Side-chain substitutions in a minibinder against a bdelloid Rossmann-fold protein

A helical phenylalanine of the target lay against the binder's first helix, in a site that mixed hydrophobic surface with polar and charged loops. The target was a PRISE-like Rossmann-fold domain-containing protein from Bdelloidea, and the binder was a 64-residue design that met it with two helices. All structures were computed, and every verdict on binding was a prediction from the modelled interface, not a measurement.

Target sequence: MSVSASSTTNVACVWGANGISGIGMIDTLIEQSYSEFSKIICISRRPMQINLTDDRIHFISIDVMEASVDDIVDELIKADGRTITHMFHYAYISKMDETEQDRVNKALLQKALDATAKIAGENVKCVSLQTGYKYYGVHKGPQHMAAQPFVEDAPRHEGVNFYYTQEDLIKEYAQKNKWNYTITRPNLIIGVSKGNFMNFAVSLAIYASVQKEKGEPLIFPGHELAWNIVLDHSSSLNNARFQLWAATNDHTANEIFNIHDGDKVQFRILWPKFEKYFGFAHHEQKFSENKMAPQLVLFEYMKQNRAIWDGVVQRHNLDQGSFDYATWMFSNFLLNVPYNTEGDLSKARKYGWTTTVDTADAYIQCFDRLKQMKVIP

Starting binder: RRFDFDDDDELELFLEFFFMFLSQFPDLLEHFDETGDPDEANNALKYFLEYLKKFLEYFKEEIE

A model of the two together, with the target as the first chain:
């Protein structure tokens, strides 16, 4: 005799649990009372990478793409998966080719939805999908992206976009299975993880540590246009709190929301706060006359200075895998975006979400956690 | 060895951002041309070619 699907408590299932967003949701679920959420079922290809301590956590290591739906269901049964009430999907597979990216990420979501339907059926209250500003075509450049600020009902751009496929798929499954859905569209996500492919905060923290070791100023590792543009940030903890709120309220059911921290964020505003946090003297950036000429090219710079970082790791007894937690190519791309990316948050505000996060504080919180994890000194 | 990456997923991520960089560039040039700042378009082309060279050199070393 276990708590049935119709019990008064909820059970969360988090797909992509080792990533920045999955960890943010687990952190958020840990904050909930046991009477609100009694179980946190976590699914990732690799074992749990960050030691998250709570007796509600059931961690399943399975390669969803290699496993059959029945294999996935068998693993969920071991975690009492018939009780699942809420599904949160963050899992993602990077592909160079957009058509292949669409195919594999559709399959990934479809297997998760098929397994959820088979194991929990009508017990499921809500399926939650995180997509992102790629929906608005930010990857295509300013002539082909939606008009800013991005609004949720903006028309889709032409061509393949795996978020379009995912959003269509989750709506189809919700209708067929009589579930509620929610969809959230963040931009730059910051948080901590060891297994995320898009890990900007750790990249900055390691870069700052190298500059400190070399006795160099904290030079902005991008160009002047990127220094000055507005770049929406969507901190992983704020995203998760929003997504839990959206997934557990009747009035937010079957809605699509932009989500970001709510402040106006530019690297020129953030950078003095990073200087202060890491103990640098203020440095006036000396951009070239070409506003798209970066002051340094981060992925190249960090490769060239790898030995300096290895020395920092040894002297401070840091995690020897720390350099590989950074995503240097992704981070270099972000430091050289020459156009604004701003979403309209008015819908979320209209529906009652009033939170605004100070993005600088969110970065600092990430840096503090990275210190605690021995990723940086 | 051939790669410093742990598996094929890391190589795919590396290449995803390389091709994203390539795909945005013509659009960015058109954007600056339409805003009437030809110096920015010229500068963008110049540094696109420098970035491309550095990116290809980095990629070559990662696969060796």

Each mutant was made from, and compared with, the best binder so far, termed the parent.

The binder bearing Tyr58→Phe was predicted to engage the target about as tightly as the parent. Either ring, in helix 2, rested against target Phe299 and Lys303, suggesting that the hydroxyl added little. Tyrosine was retained.

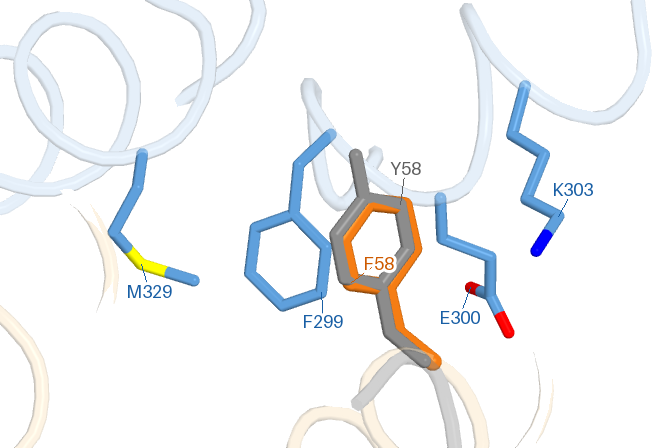
Tyr58→Phe beside target Phe299 and Lys303, with the old side chain gray, the new one orange and target residues blue. Only one of the repeated predictions is pictured each time, with dashes for its possible hydrogen bonds; the text goes by what most predictions agree on, which may be fewer bonds.

The model suggested that Glu16→Gln + Phe19→Ile + Tyr47→His lowered affinity. In the parent's helix 1, Glu16 hydrogen-bonded to target Tyr92, Ser94 and Gln101, and Phe19 lay against target Met96; Tyr47 in helix 2 grazed target Met292 and Ala293. The mutant could not be placed reliably and was dropped. Glutamine's neutral amide may have accepted those bonds less well, but its effect was not isolated.

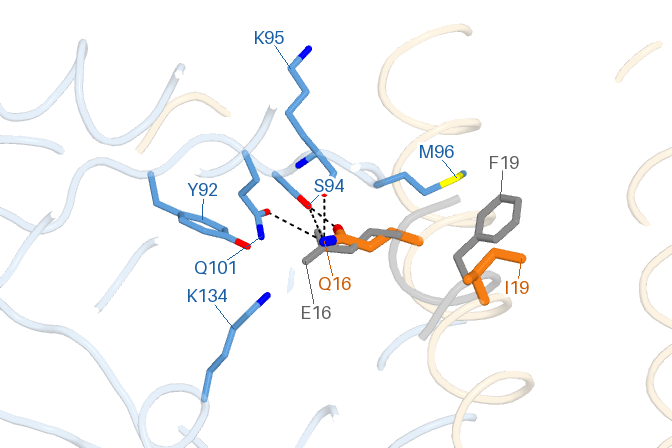
Glu16→Gln + Phe19→Ile with target Tyr92, Ser94, Met96 and Gln101.

In the computational screen, Glu16→Asn + His31→Asn + Tyr47→Met was predicted to weaken binding. The parent's His31, in helix 1, had touched target Pro142 and hydrogen-bonded to target Gln143. Asparagine at binder position 16, shorter than glutamate and uncharged, might have missed its polar partners, though no dependable pose emerged to show this. The parent was kept.

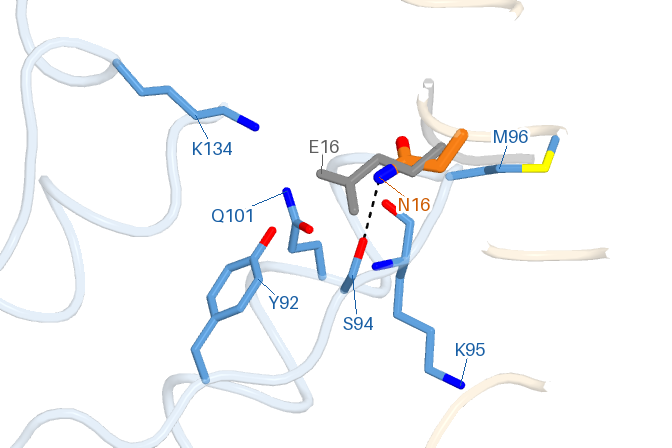
Glu16→Asn with target Tyr92, Ser94, Gln101 and Lys134.

Relative to the parent, Phe14→Met strengthened the modelled association. Both side chains reached from helix 1 to target Met329, while binder Leu13 lost its contact with target Phe197. The contacts did not explain the gain, although flexible methionine may have fitted more easily than a rigid ring. This mutant became the parent.

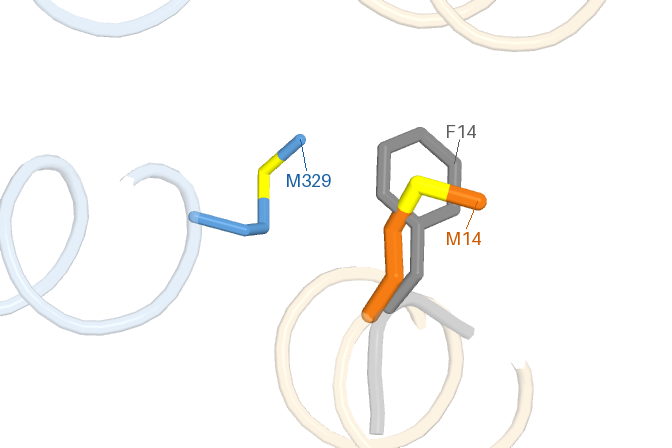
Phe14→Met opposite target Met329.

For Leu13→Ala + Glu16→Ala + Leu28→Tyr, the computed call was worse, and the mutant was discarded. The binder shifted, and its position 13 exchanged target Ser94, Met198 and Thr327 for Phe197. Binder Tyr28 kept leucine's contacts with target Pro142 and Tyr339 and added Met292 and Pro338. Binder Ala16 lost the glutamate's hydrogen bonds, a plausible cause that could not be separated from the other changes.

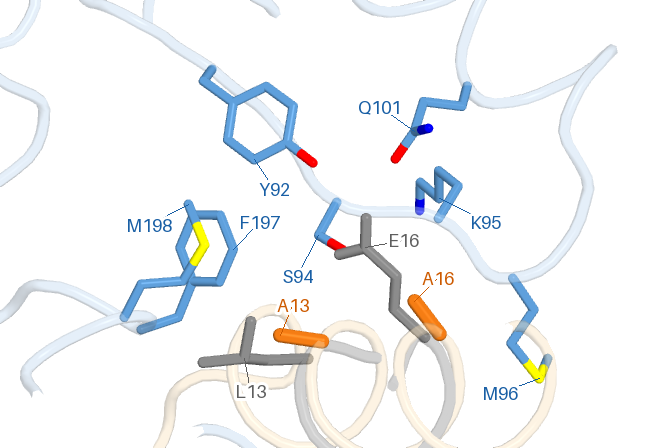
Leu13→Ala + Glu16→Ala with target Tyr92, Ser94, Gln101, Phe197 and Met198.

The binder bearing Tyr47→Trp was expected to hold the target about as tightly as the parent. The larger ring stayed against target Met292 and Pro294 but traded His223 and Asn336 for Ala293 and Val297, while binder Ala44 gained contact with target Met292. The exchange appeared even and was not adopted.

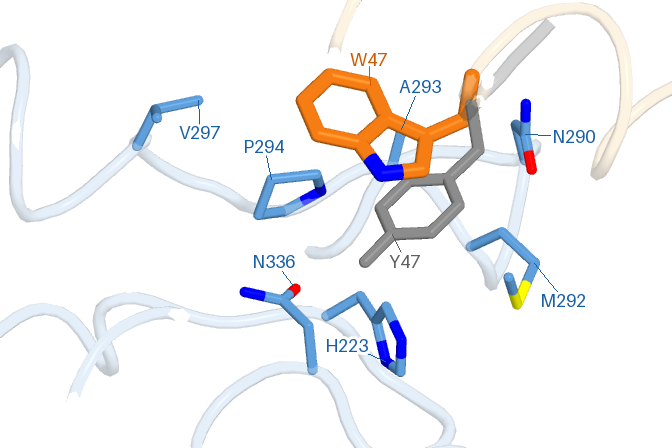
Tyr47→Trp among target His223, Met292, Pro294, Val297 and Asn336.

Modelling indicated that Glu12→Tyr left affinity lower than before. The glutamate, in helix 1, had lain along target Lys95 and hydrogen-bonded to the backbone of target Met96, whereas tyrosine only brushed target Ser94. Binder Leu13 also swapped target Ser94 for Phe197. This loop apparently suited a carboxylate, which can accept a backbone hydrogen bond, better than a bulky ring, and glutamate stayed.

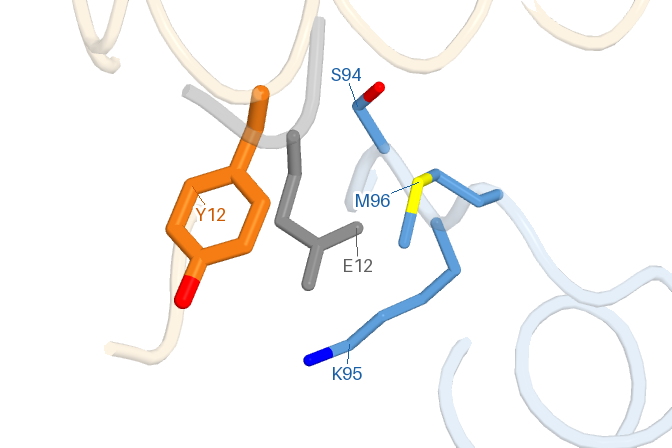
Glu12→Tyr beside target Ser94, Lys95 and Met96.

In the screen, Glu10→Arg + Met20→Ile + Asp27→Gly was predicted to leave binding essentially unchanged. Along helix 1, Arg10 added a hydrogen bond to the backbone of target Asp324, Ile20 preserved contact with target His139 and Phe333, and Glu16 gained a salt bridge to target Lys134. Binder Gly27, however, gave up aspartate's hydrogen bonds to target Gln143 and His144, and nearby binder residues also lost contacts with that loop. Gains and losses may have cancelled, and the parent stood.

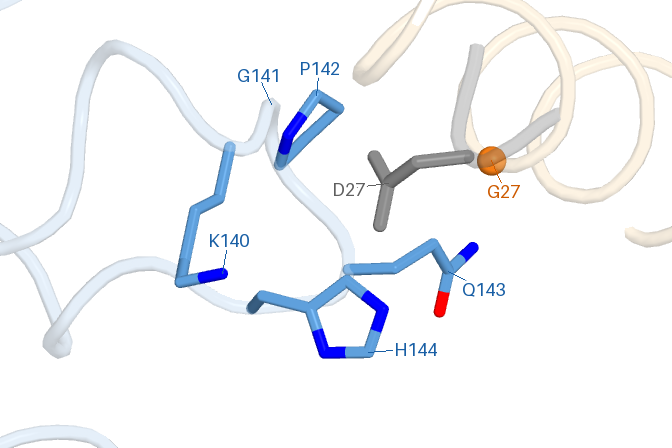
Asp27→Gly against the target loop from Lys140 to His144.

Compared with the parent, Asp27→Gln + Phe32→Leu + Glu61→Lys greatly weakened the predicted association and was rejected. Besides replacing the loop-binding aspartate, it removed a ring that had rested on target Leu225, Met292 and Pro338, and put a positive charge where helix 2 had formed a salt bridge with target Lys303. Any of these could have hurt, and the mutant's pose was too uncertain to interpret.

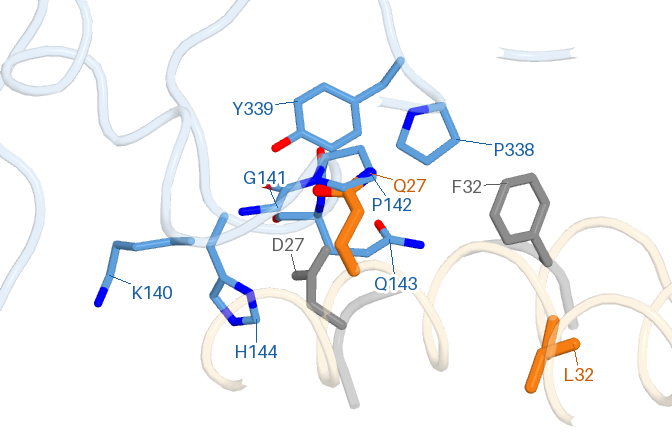
Asp27→Gln + Phe32→Leu laid onto the parent's pose, with target Gln143, His144, Pro338 and Tyr339.

For Leu13→Val, the computed call was better. Leucine had pressed against target Ser94, Met198 and Thr327, whereas the smaller valine only skimmed target Ser94, Asn196 and Thr327. Farther along helix 1, Asp27 gained contacts with target Lys140 and Pro142. Reduced bulk may have let the helix settle, though the local contacts offered no clear explanation. Valine was carried forward.

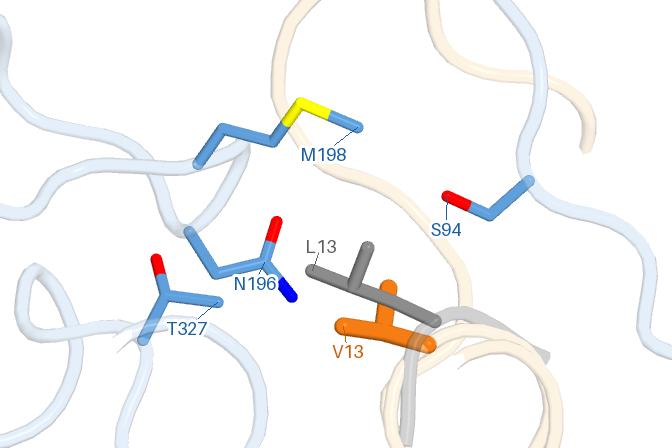
Leu13→Val with target Ser94, Asn196, Met198 and Thr327.

The binder bearing Met20→Ile + Phe21→Ser + Tyr47→Trp was predicted to engage the target more tightly than the parent, which it replaced. Binder Ile20 still met target His139 and Phe333, while Ser21 largely withdrew from the latter. Binder Trp47 covered target Met292, Ala293, Pro294 and Val297. Elsewhere, binder Asp9 and Val13 reached target Phe197, and binder Glu16 formed a salt bridge with target Lys134. The isoleucine and tryptophan had each appeared in neutral mutants, so relief of crowding by serine was one possibility, but the combination or the newer parent could equally have mattered.

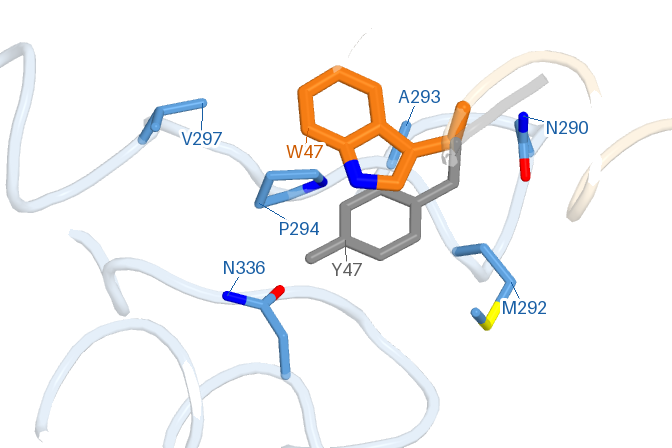
Tyr47→Trp with target Met292, Ala293, Pro294 and Val297.

The model suggested that Phe5→Asp + Glu10→Arg + Tyr51→Phe raised affinity. In the binder's opening loop, Phe5 had made a backbone hydrogen bond to target Arg45, whereas Asp5 formed a salt bridge with target Arg46. Binder position 10, previously without a steady partner, lightly touched target Phe197 and Asp324. In helix 2, Phe51 stayed on target Phe299, now joined by binder Lys54. Better charge pairing was a plausible but unisolated cause, and all three substitutions were kept.

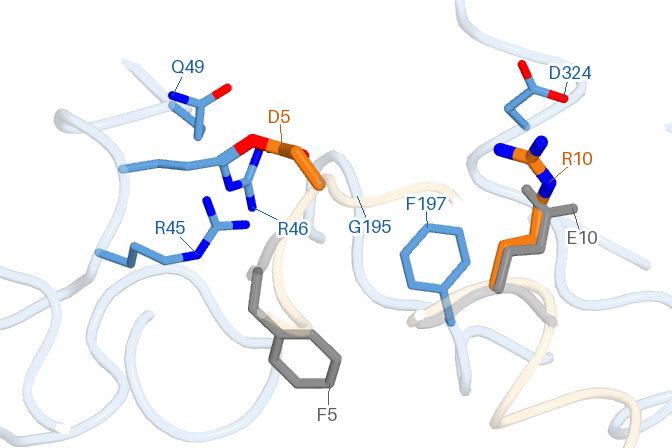
Phe5→Asp + Glu10→Arg near target Arg45, Arg46, Phe197 and Asp324, with the old binder laid onto the new pose.

In the screen, Asp27→Gly + Leu28→Met + Asn43→Gln was predicted to weaken binding, and it was set aside. Binder Met28 retained contact with target Pro142, Pro338 and Tyr339, and Gln43 in helix 2 kept the backbone hydrogen bond to target Asn290. Glycine again forfeited the bonds to target Gln143 and His144, making it the likeliest, though unproven, source of the decline.

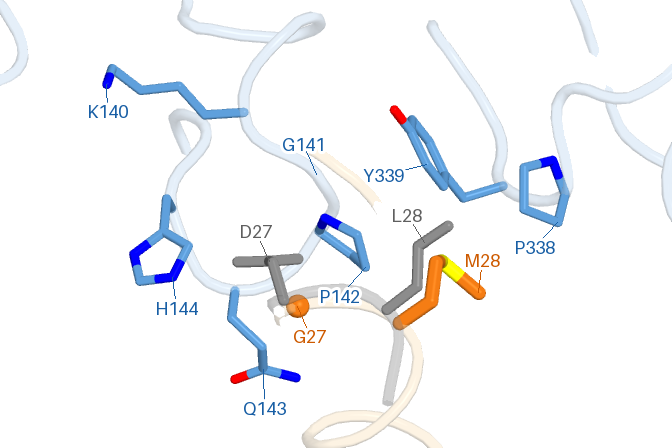
Asp27→Gly + Leu28→Met with target Pro142, Gln143, His144, Pro338 and Tyr339.

Relative to the parent, Met14→Arg sharply weakened the modelled association. Arginine still touched target Met329, but binder Lys54 lost contact with target Phe299. Placing a charge against a nonpolar side chain probably carried a desolvation cost that neither phenylalanine nor methionine had paid. Methionine was retained.

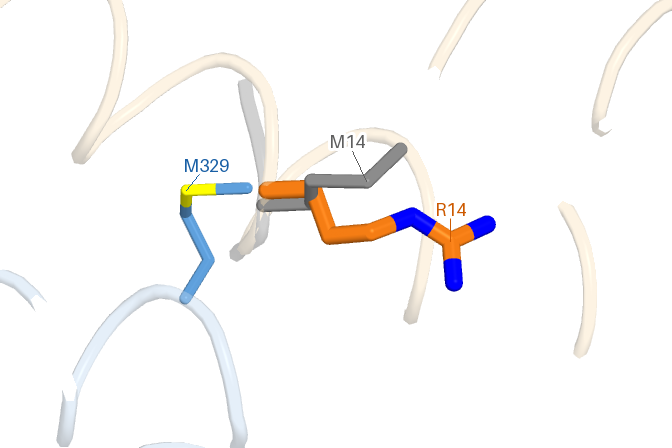
Met14→Arg opposite target Met329.

The best design carried Phe5→Asp + Glu10→Arg + Leu13→Val + Phe14→Met + Met20→Ile + Phe21→Ser + Tyr47→Trp + Tyr51→Phe. It was predicted to be far better than the starting binder, and its interface was modelled with confidence.

Final binder: RRFDDDDDDRLEVMLEFFFISLSQFPDLLEHFDETGDPDEANNALKWFLEFLKKFLEYFKEEIE

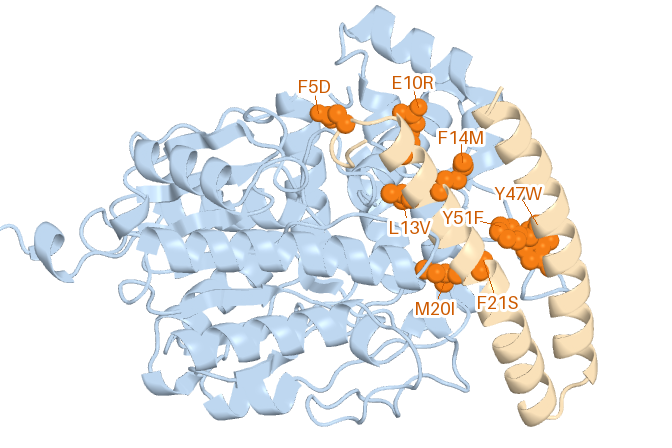
The final complex, with the target pale blue, the binder pale orange and side chains that differ from the start as orange spheres.

Overall, the predictions favored a first helix that combined acidic anchors with moderately sized hydrophobic residues. Single substitutions supported glutamate at binder position 12 for the backbone of target Met96, valine over leucine at 13, and methionine at 14 against target Met329. Combined substitutions pointed less directly to binder Glu16 for target Tyr92, Ser94, Gln101 and Lys134, binder Asp27 for target Gln143 and His144, and binder Asp5 for target Arg46. The binder's Ile20, Ser21 and Trp47 were favored as a set. Its Phe17, Phe32, Phe51, Phe55 and Tyr58 supplied aromatic packing, although positions 17 and 55 were never varied and phenylalanine served about equally at 58. The predictions disfavored arginine at binder position 14, tyrosine at 12 and, more tentatively, loss of the carboxylates at 16 and 27.